The target is a DUF192 domain-containing protein from Chitinimonas.

Target sequence: MRCHSAWSGAQRRIERVWLAETATERMQGLLGRPPLGENEAMLLKPCRLVHTLGMAYPLDLVFLDRHGRVRKLVQALRPARLAGCLAAQSTLELAAGRIAALGLVLGDVIELRPA

Starting binder sequence: DEKEEKAEKIIEAIEEFAEKIAKKFGAKIYFEFHGGDDAEFFEVSVEGEGEKEDEVLRALYRYFQAVLDEED

In silico complex, binder last:
């Protein structure tokens, strides 16, 4: 996975974003990897369905449509869950609490840029 | 419209499959759906004896993923 950053216009929203694009990367997600730091996220693309099977901690999820617009925010999704958003084309995973800390809201547009 | 009807059919299929799997494994499945401005969001959890939870969620994930991939 290559490192990126996430932006809304001229504003950097997230310092480090790991892009998971292969089927294996998307299915694995964060399993077998260090927990995300507070300035990190993982973007699964394409992805409109997420599972937390095998996770030991909750996650914040942000569902983005094909234009990078936030369509659904899920705070502190517990392990052993499925969550899906029909409008989504990608899903951003963050440490629990980061949606609130970053002030992410429905309708925000998130764009990845090379780190 | 056509997209709204399609979304409703997808959610119905997902719920029906979840009920079948719940019955097959003797598991209780909690399905929550939010439409409209929530962009047809759903969340699923399973209450069971533990060993069945993973099997049920994996079966649901595979079916849901297949259904959602065919939407486009």

The structures and binding effects described here, however plausible, are computed predictions and have not been measured.

For D38Q+E43Y+L57A+L60V, predicted binding to the target is lower. On the binder's second strand, Tyr43 keeps the old glutamate's contact with target Leu77 and adds a hydrogen bond to Arg81. In the second helix, however, Leu57 lies against target Leu53, Ala80 and Leu82, whereas alanine reaches only Leu53. Binder Leu68 also loses nonpolar contacts, so thinner helix packing probably outweighs the gain.

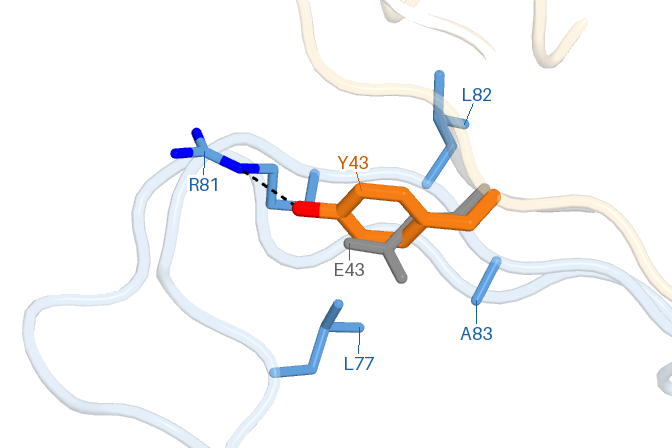
E43Y is shown near target Leu77 and Arg81, with the old side chain gray, the new one orange and target residues blue. Each close-up shows one of several predicted models, with close polar atoms joined by dashes; the text counts only contacts that most of the models share.

D37V+L68Y is predicted to be strongly unfavorable. Valine removes a charge from a binder loop that only grazes target Arg71. Tyr68 meets the same target residues as the leucine, Arg48, Leu49 and Leu86, but binder Phe42 loses Leu86. The larger ring may crowd its neighbor, although the two edits cannot be separated.

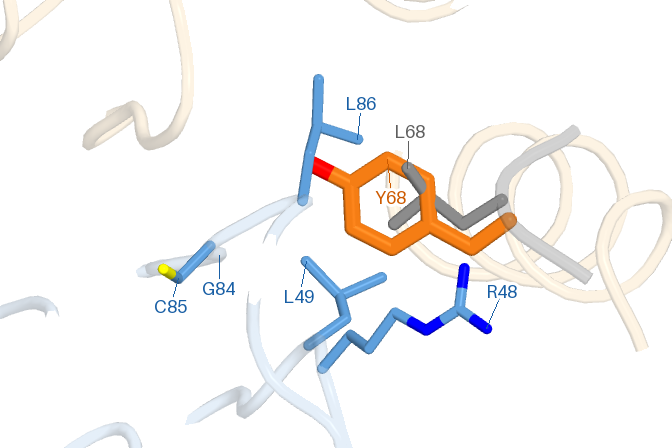
L68Y is shown with target Arg48, Leu49 and Leu86.

The interface after G36E+L57M is modelled as more stable, and this design becomes the parent sequence. Flexible Met57 retains target Leu53 and Leu82 while exchanging Ala80 for Arg81. Glu36 has no lasting contact, but its loop gains backbone hydrogen bonds, from binder Asp37 to target Arg71 and from binder Ala39 to target Leu86. Either helix fit or loop shape could be responsible.

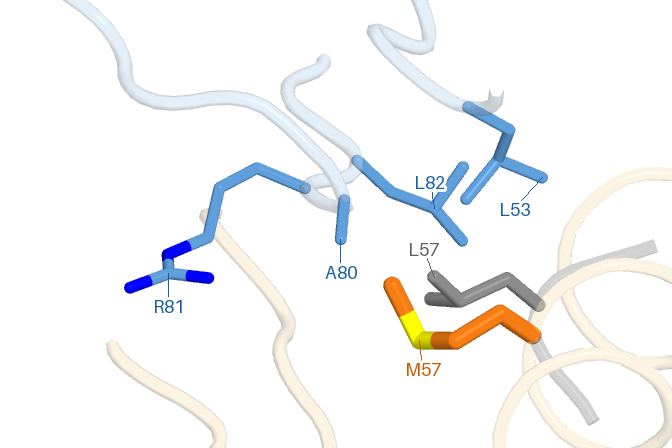
L57M is shown with target Leu53, Ala80, Arg81 and Leu82.

In this binder, A7I+E43F+F64V+E71D sharply reduces predicted binding. Ile7, in the first helix, gains packing against target Leu86, while Phe43 and Asp71 keep their predecessors' contacts. Shrinking binder Phe64 to valine trades target Leu82 for Leu49, and binder Ala39 loses its backbone bonds to target Leu86 and Ala87. These losses may explain the decline.

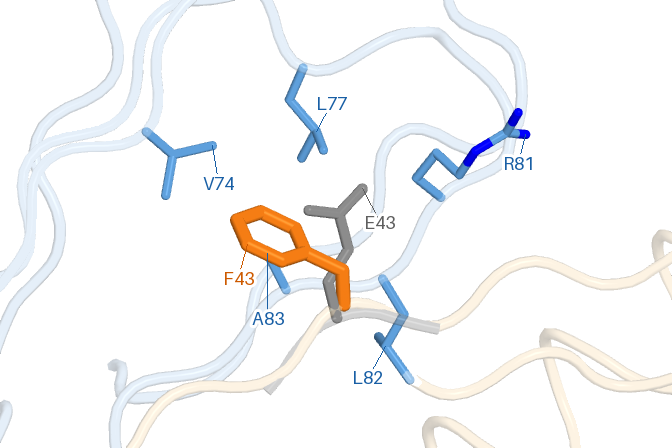
E43F is shown with target Leu77, Arg81 and Ala83.

For I11L+A39F+Y61P+L68A, expected binding is far lower, and no reliable bound structure emerges. In the parent sequence, Tyr61 covers target Leu49, His51 and Leu82, and Leu68 covers Arg48, Leu49 and Leu86. Removing both large side chains and placing proline within a helix plausibly undermines this face, though the other edits may contribute.

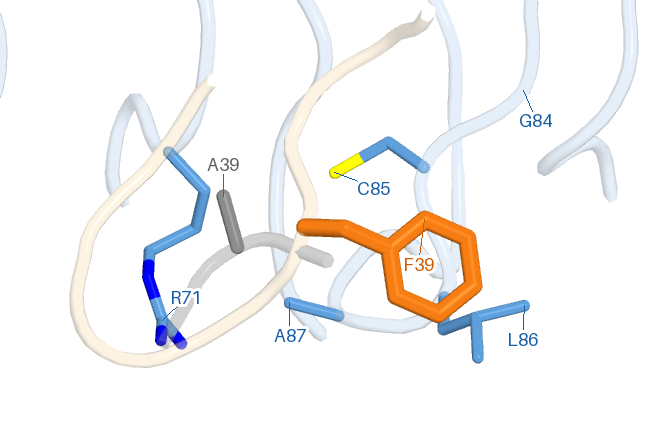
A39F is shown near target Arg71, Leu86 and Ala87, with the variant laid onto the earlier design's pose.

E43Q+S45Y has essentially no predicted effect, and the parent sequence stays. Gln43 rests on target Leu77 as glutamate does, and Tyr45 on target Arg81 as serine does. Position 43 therefore seems not to require a charge, and position 45 has room for a ring without profiting from it.

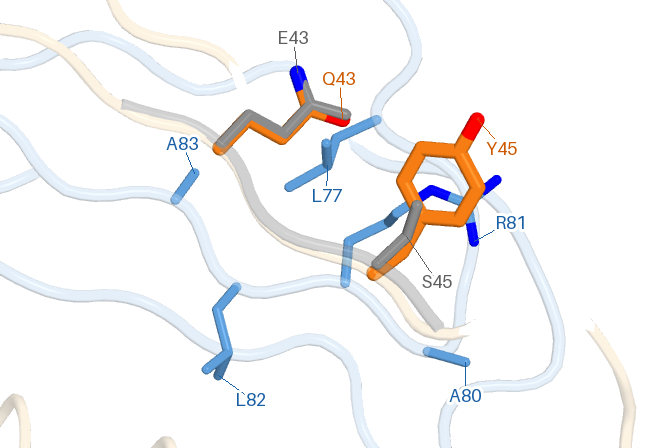
E43Q and S45Y are shown with target Leu77, Ala80 and Arg81.

The interface after E40Q+F42L+E43A+Q65K is predicted to be much less stable. Binder Phe42 ordinarily contacts target Leu49, Gly84 and Leu86 and pairs its backbone with Gly84, but Leu42 touches only Ala83. Gln40 gives up the backbone bond to target Leu86, and Ala43 now pairs with Leu82. The binder strand appears to slip out of register, perhaps for want of its aromatic anchor.

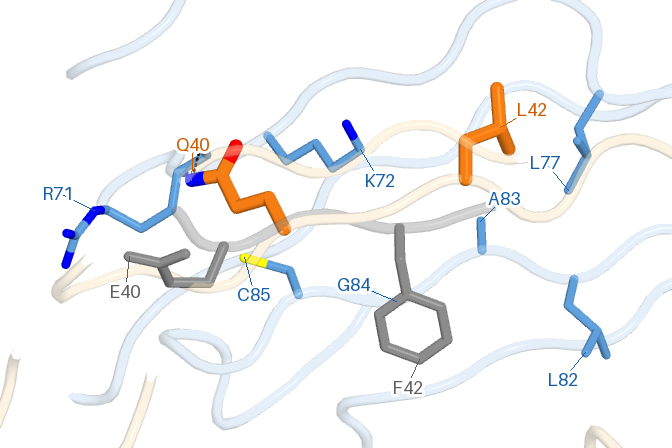
F42L and E40Q are shown with target Arg71, Lys72, Ala83 and Gly84.

In this binder, E43D+M57R greatly weakens computed binding. Asp43 forms a salt bridge with target Arg81 but leaves Leu77. Arg57 touches target Leu53 and Ala80 while losing the methionine's contacts with Arg81 and Leu82. A positive charge probably suits this largely nonpolar patch poorly, and the new ion pair does not compensate.

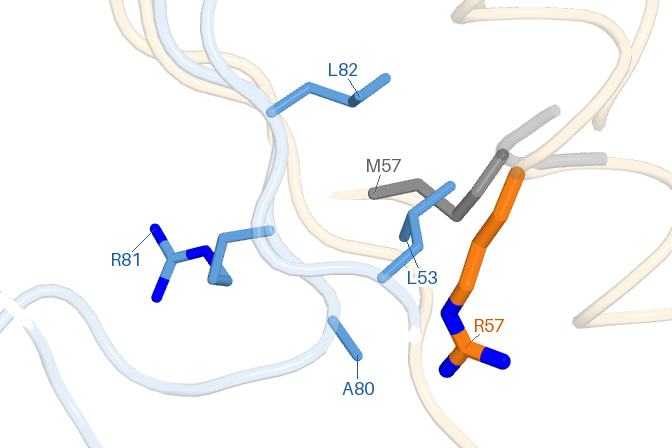
M57R is shown with target Leu53, Ala80, Arg81 and Leu82.

For F42T+V44E+M57W+Y61S, predicted binding is far lower, with no dependable placement on the target. The aromatic rings at binder positions 42 and 61 disappear, while a charge and a bulky indole replace residues that lie against target Leu82. Any of these could disrupt the hydrophobic center of the interface.

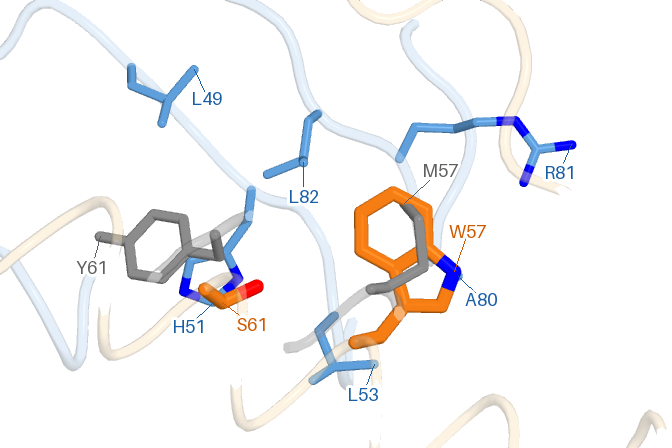
M57W and Y61S are shown with target Leu49, His51, Leu53 and Leu82.

E71L+D72N is predicted to be favorable, and both edits enter the parent sequence. At the end of the second helix, Glu71 only brushes target Arg48, whereas Leu71 packs against both Arg48 and Leu86. Asn72 hydrogen-bonds to target Arg48, where the aspartate has no persistent partner. Packing and a neutral hydrogen bond seem to serve this arginine better than nearby negative charge.

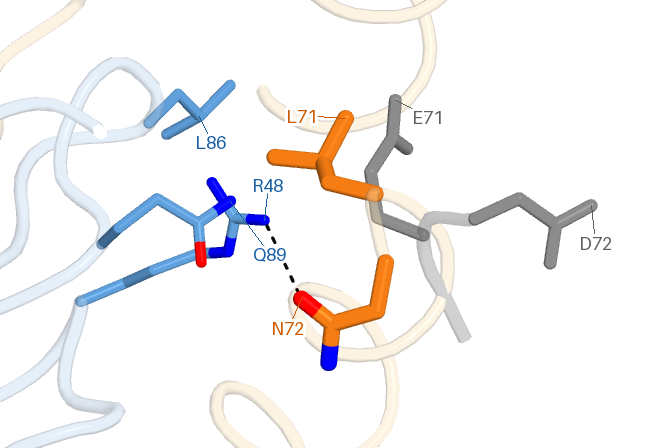
E71L and D72N are shown with target Arg48, Leu86 and Gln89.

The interface after I11E+N72Y is expected to be much less stable. Binder Ile11 sits against target Leu86, a contact that glutamate abandons. Tyr72 exchanges the hydrogen bond to target Arg48 for packing on Arg48 and Leu86, and binder Leu71 loses both. The ring may displace a useful neighbor while the new charge disturbs the nonpolar cluster.

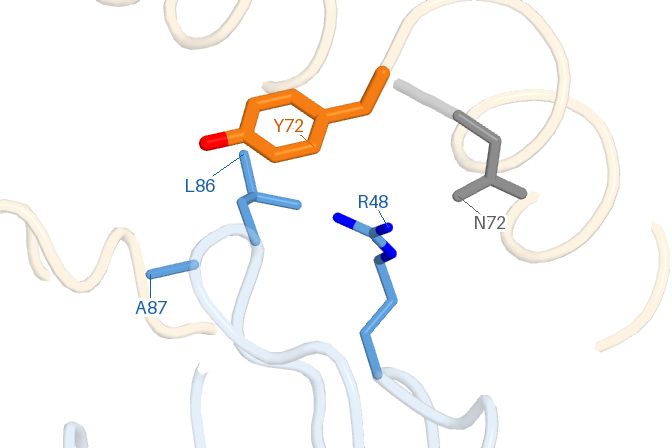
N72Y is shown with target Arg48 and Leu86, with the old binder laid onto the new pose.

In this binder, I10L+R58Y reduces predicted binding. Tyr58 keeps the arginine's contact with target Leu53 and extends to Met27. Leu10, though, loses the isoleucine's hold on target Leu86, and binder Leu68 leaves target Leu49. Side-chain shape may matter around Leu86 even when size and polarity are conserved.

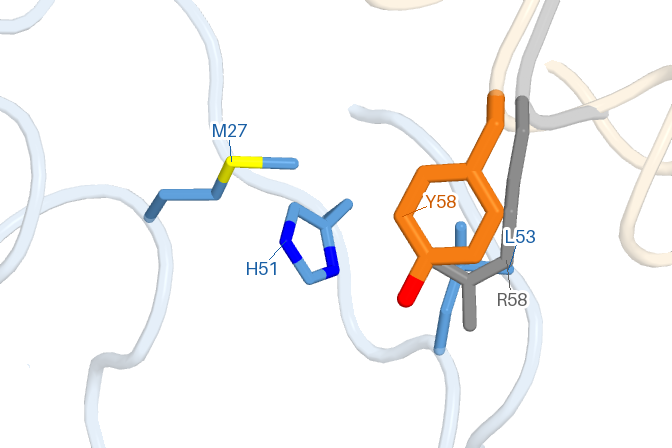
R58Y is shown with target Met27, His51 and Leu53.

For A7L+L60W, modelled binding is far lower, and the complex has no trustworthy arrangement. In the parent sequence, Ala7 and Leu60 only skim target Leu86 and Leu82, respectively, so lost contacts explain little. The larger side chains may instead overfill the binder's own core.

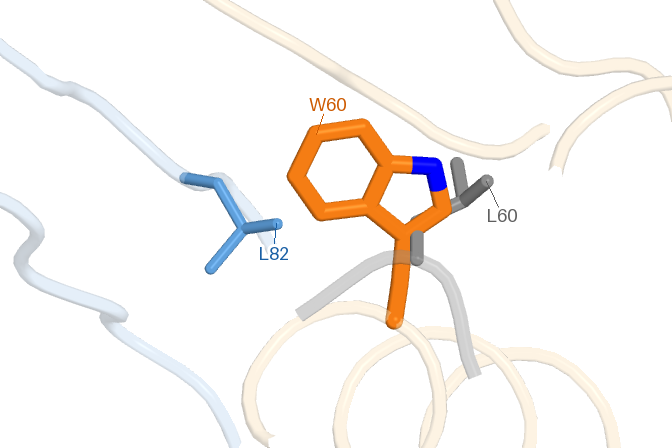
L60W is shown with target Leu82.

M57L+L68A is predicted to be unfavorable. Leu57 keeps the methionine's partners and adds target Ala80. Ala68 loses target Leu49 and scarcely reaches Arg48 and Leu86. The gap left by binder Leu68 is the likelier cause, although reversing the earlier methionine edit may also count.

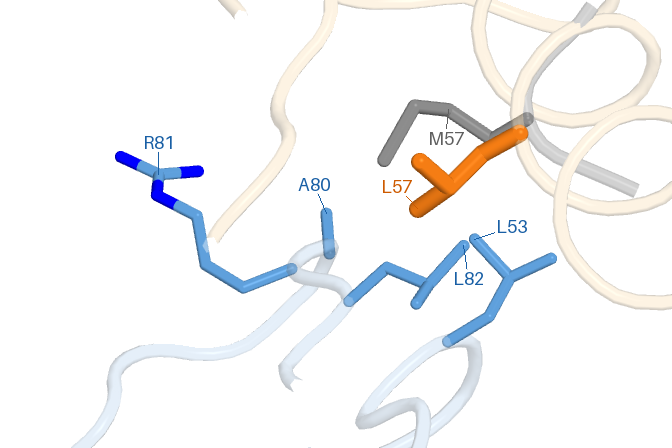
M57L is shown with target Leu53, Ala80, Arg81 and Leu82.

The interface after D37T+F41Y+F42A+V44F is computed to be much less stable. Tyr41 preserves the phenylalanine's contacts, and Phe44 packs against target Leu82. Ala42 keeps its backbone bond to target Gly84 but loses the ring's packing on Leu49, Gly84 and Leu86, while binder residues 37 and 38 lose their bonds to target Arg71. Strand pairing alone appears insufficient.

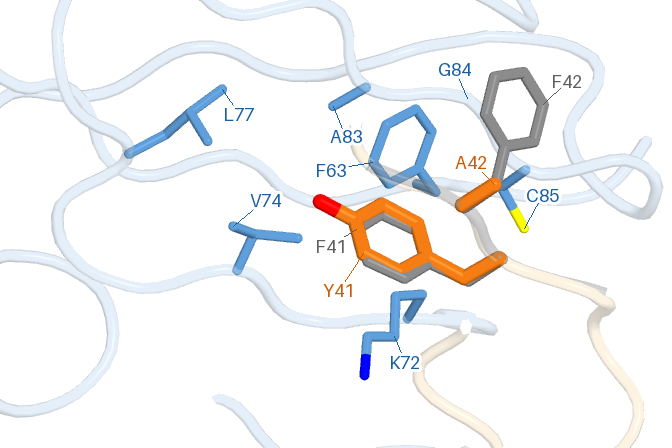
F41Y and F42A are shown with target Phe63, Lys72, Val74 and Gly84.

In this binder, D37N+E40P+E53L+D54A boosts predicted binding, and the design becomes the parent sequence. Two acidic helix residues without stable contacts become nonpolar: binder Leu53 meets target Ala80, and binder Ala54 meets target Leu53. Asn37 and Pro40 preserve the bonds to target Arg71 and Leu86, and proline may stiffen the loop. Binder Ala39 trades its backbone bonds for packing on target Arg71. The wider nonpolar footprint plausibly helps, but no edit can be credited alone.

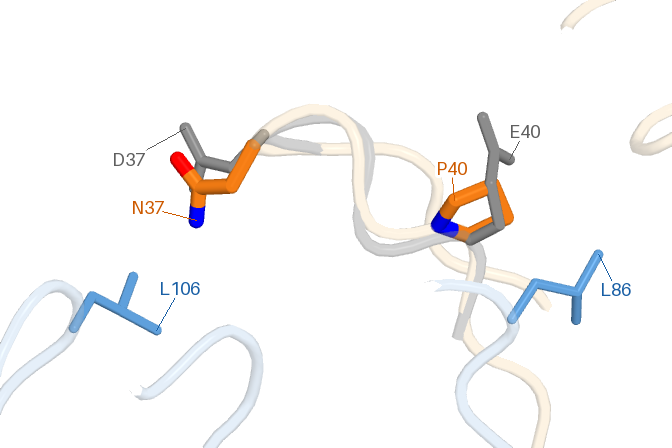
E40P and D37N are shown with target Leu86 and Leu106.

For A7E+A39V, predicted binding is about steady, so neither edit is kept. Glu7 makes firmer contact with target Leu86, and Val39 lies on target Arg71 as alanine does. Binder Leu68 gains a hydrogen bond to target Arg48, while others to Arg71 and Ala80 vanish. The gains and losses may cancel.

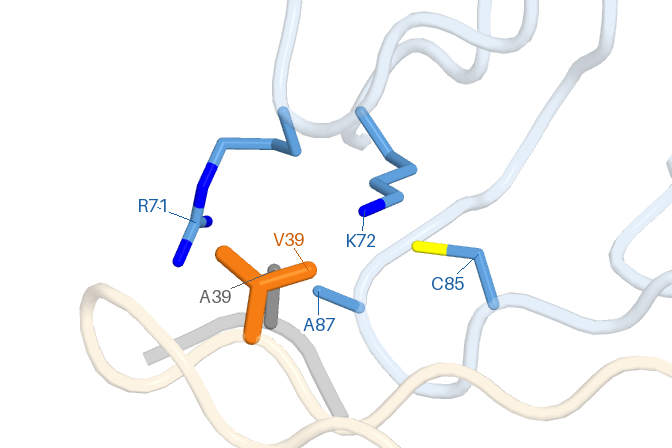
A39V is shown with target Arg71, Lys72 and Ala87.

The best design combines G36E+L57M, E71L+D72N and D37N+E40P+E53L+D54A. It is predicted to bind far better than the starting binder, through a confidently modelled interface.

Final binder sequence: DEKEEKAEKIIEAIEEFAEKIAKKFGAKIYFEFHGENDAPFFEVSVEGEGEKLAEVMRALYRYFQAVLDELN

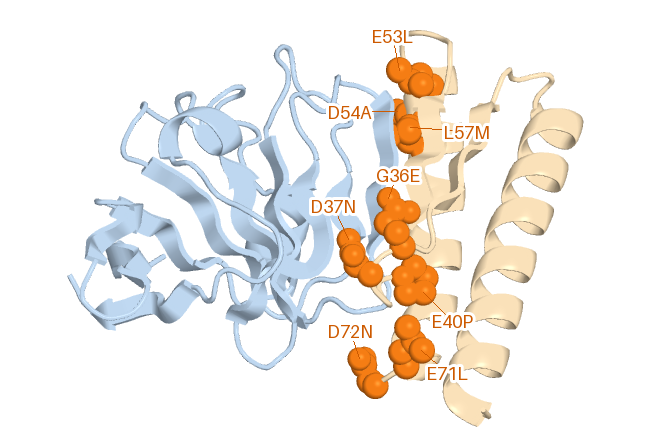
The whole final complex is shown with the target pale blue, the binder pale orange and the side chains that differ from the start as orange spheres.

The predictions favor a binder whose residues 40 to 46 pair their backbone with target Leu86, Gly84, Leu82 and Ala80. Along this stretch, Phe41 covers target Phe63, Lys72 and Val74, while Phe42 anchors against Leu49 and Leu86. The preceding loop hydrogen-bonds to target Arg71. Binder positions 43 and 45 appear more permissive, accepting glutamine and tyrosine together.

Beside the strand, the predictions favor a largely nonpolar helix face. Binder Leu53, Ala54 and Met57 cover the patch around target Leu53 and Ala80, and Tyr61 and Phe64 span target Leu49 and Leu82. Binder Ile10, Ile11, Leu68 and Leu71 surround target Leu86, with Asn72 hydrogen-bonding to target Arg48.

Because the edits come in groups, the cautions are inferences. The predictions disfavor shrinking binder residues 42, 57, 61, 64 or 68, placing charge at 11, 44 or 57, putting proline within the helix, and introducing large rings at 60, 68 or 72. An added contact seldom appears to repay the loss of established hydrophobic packing.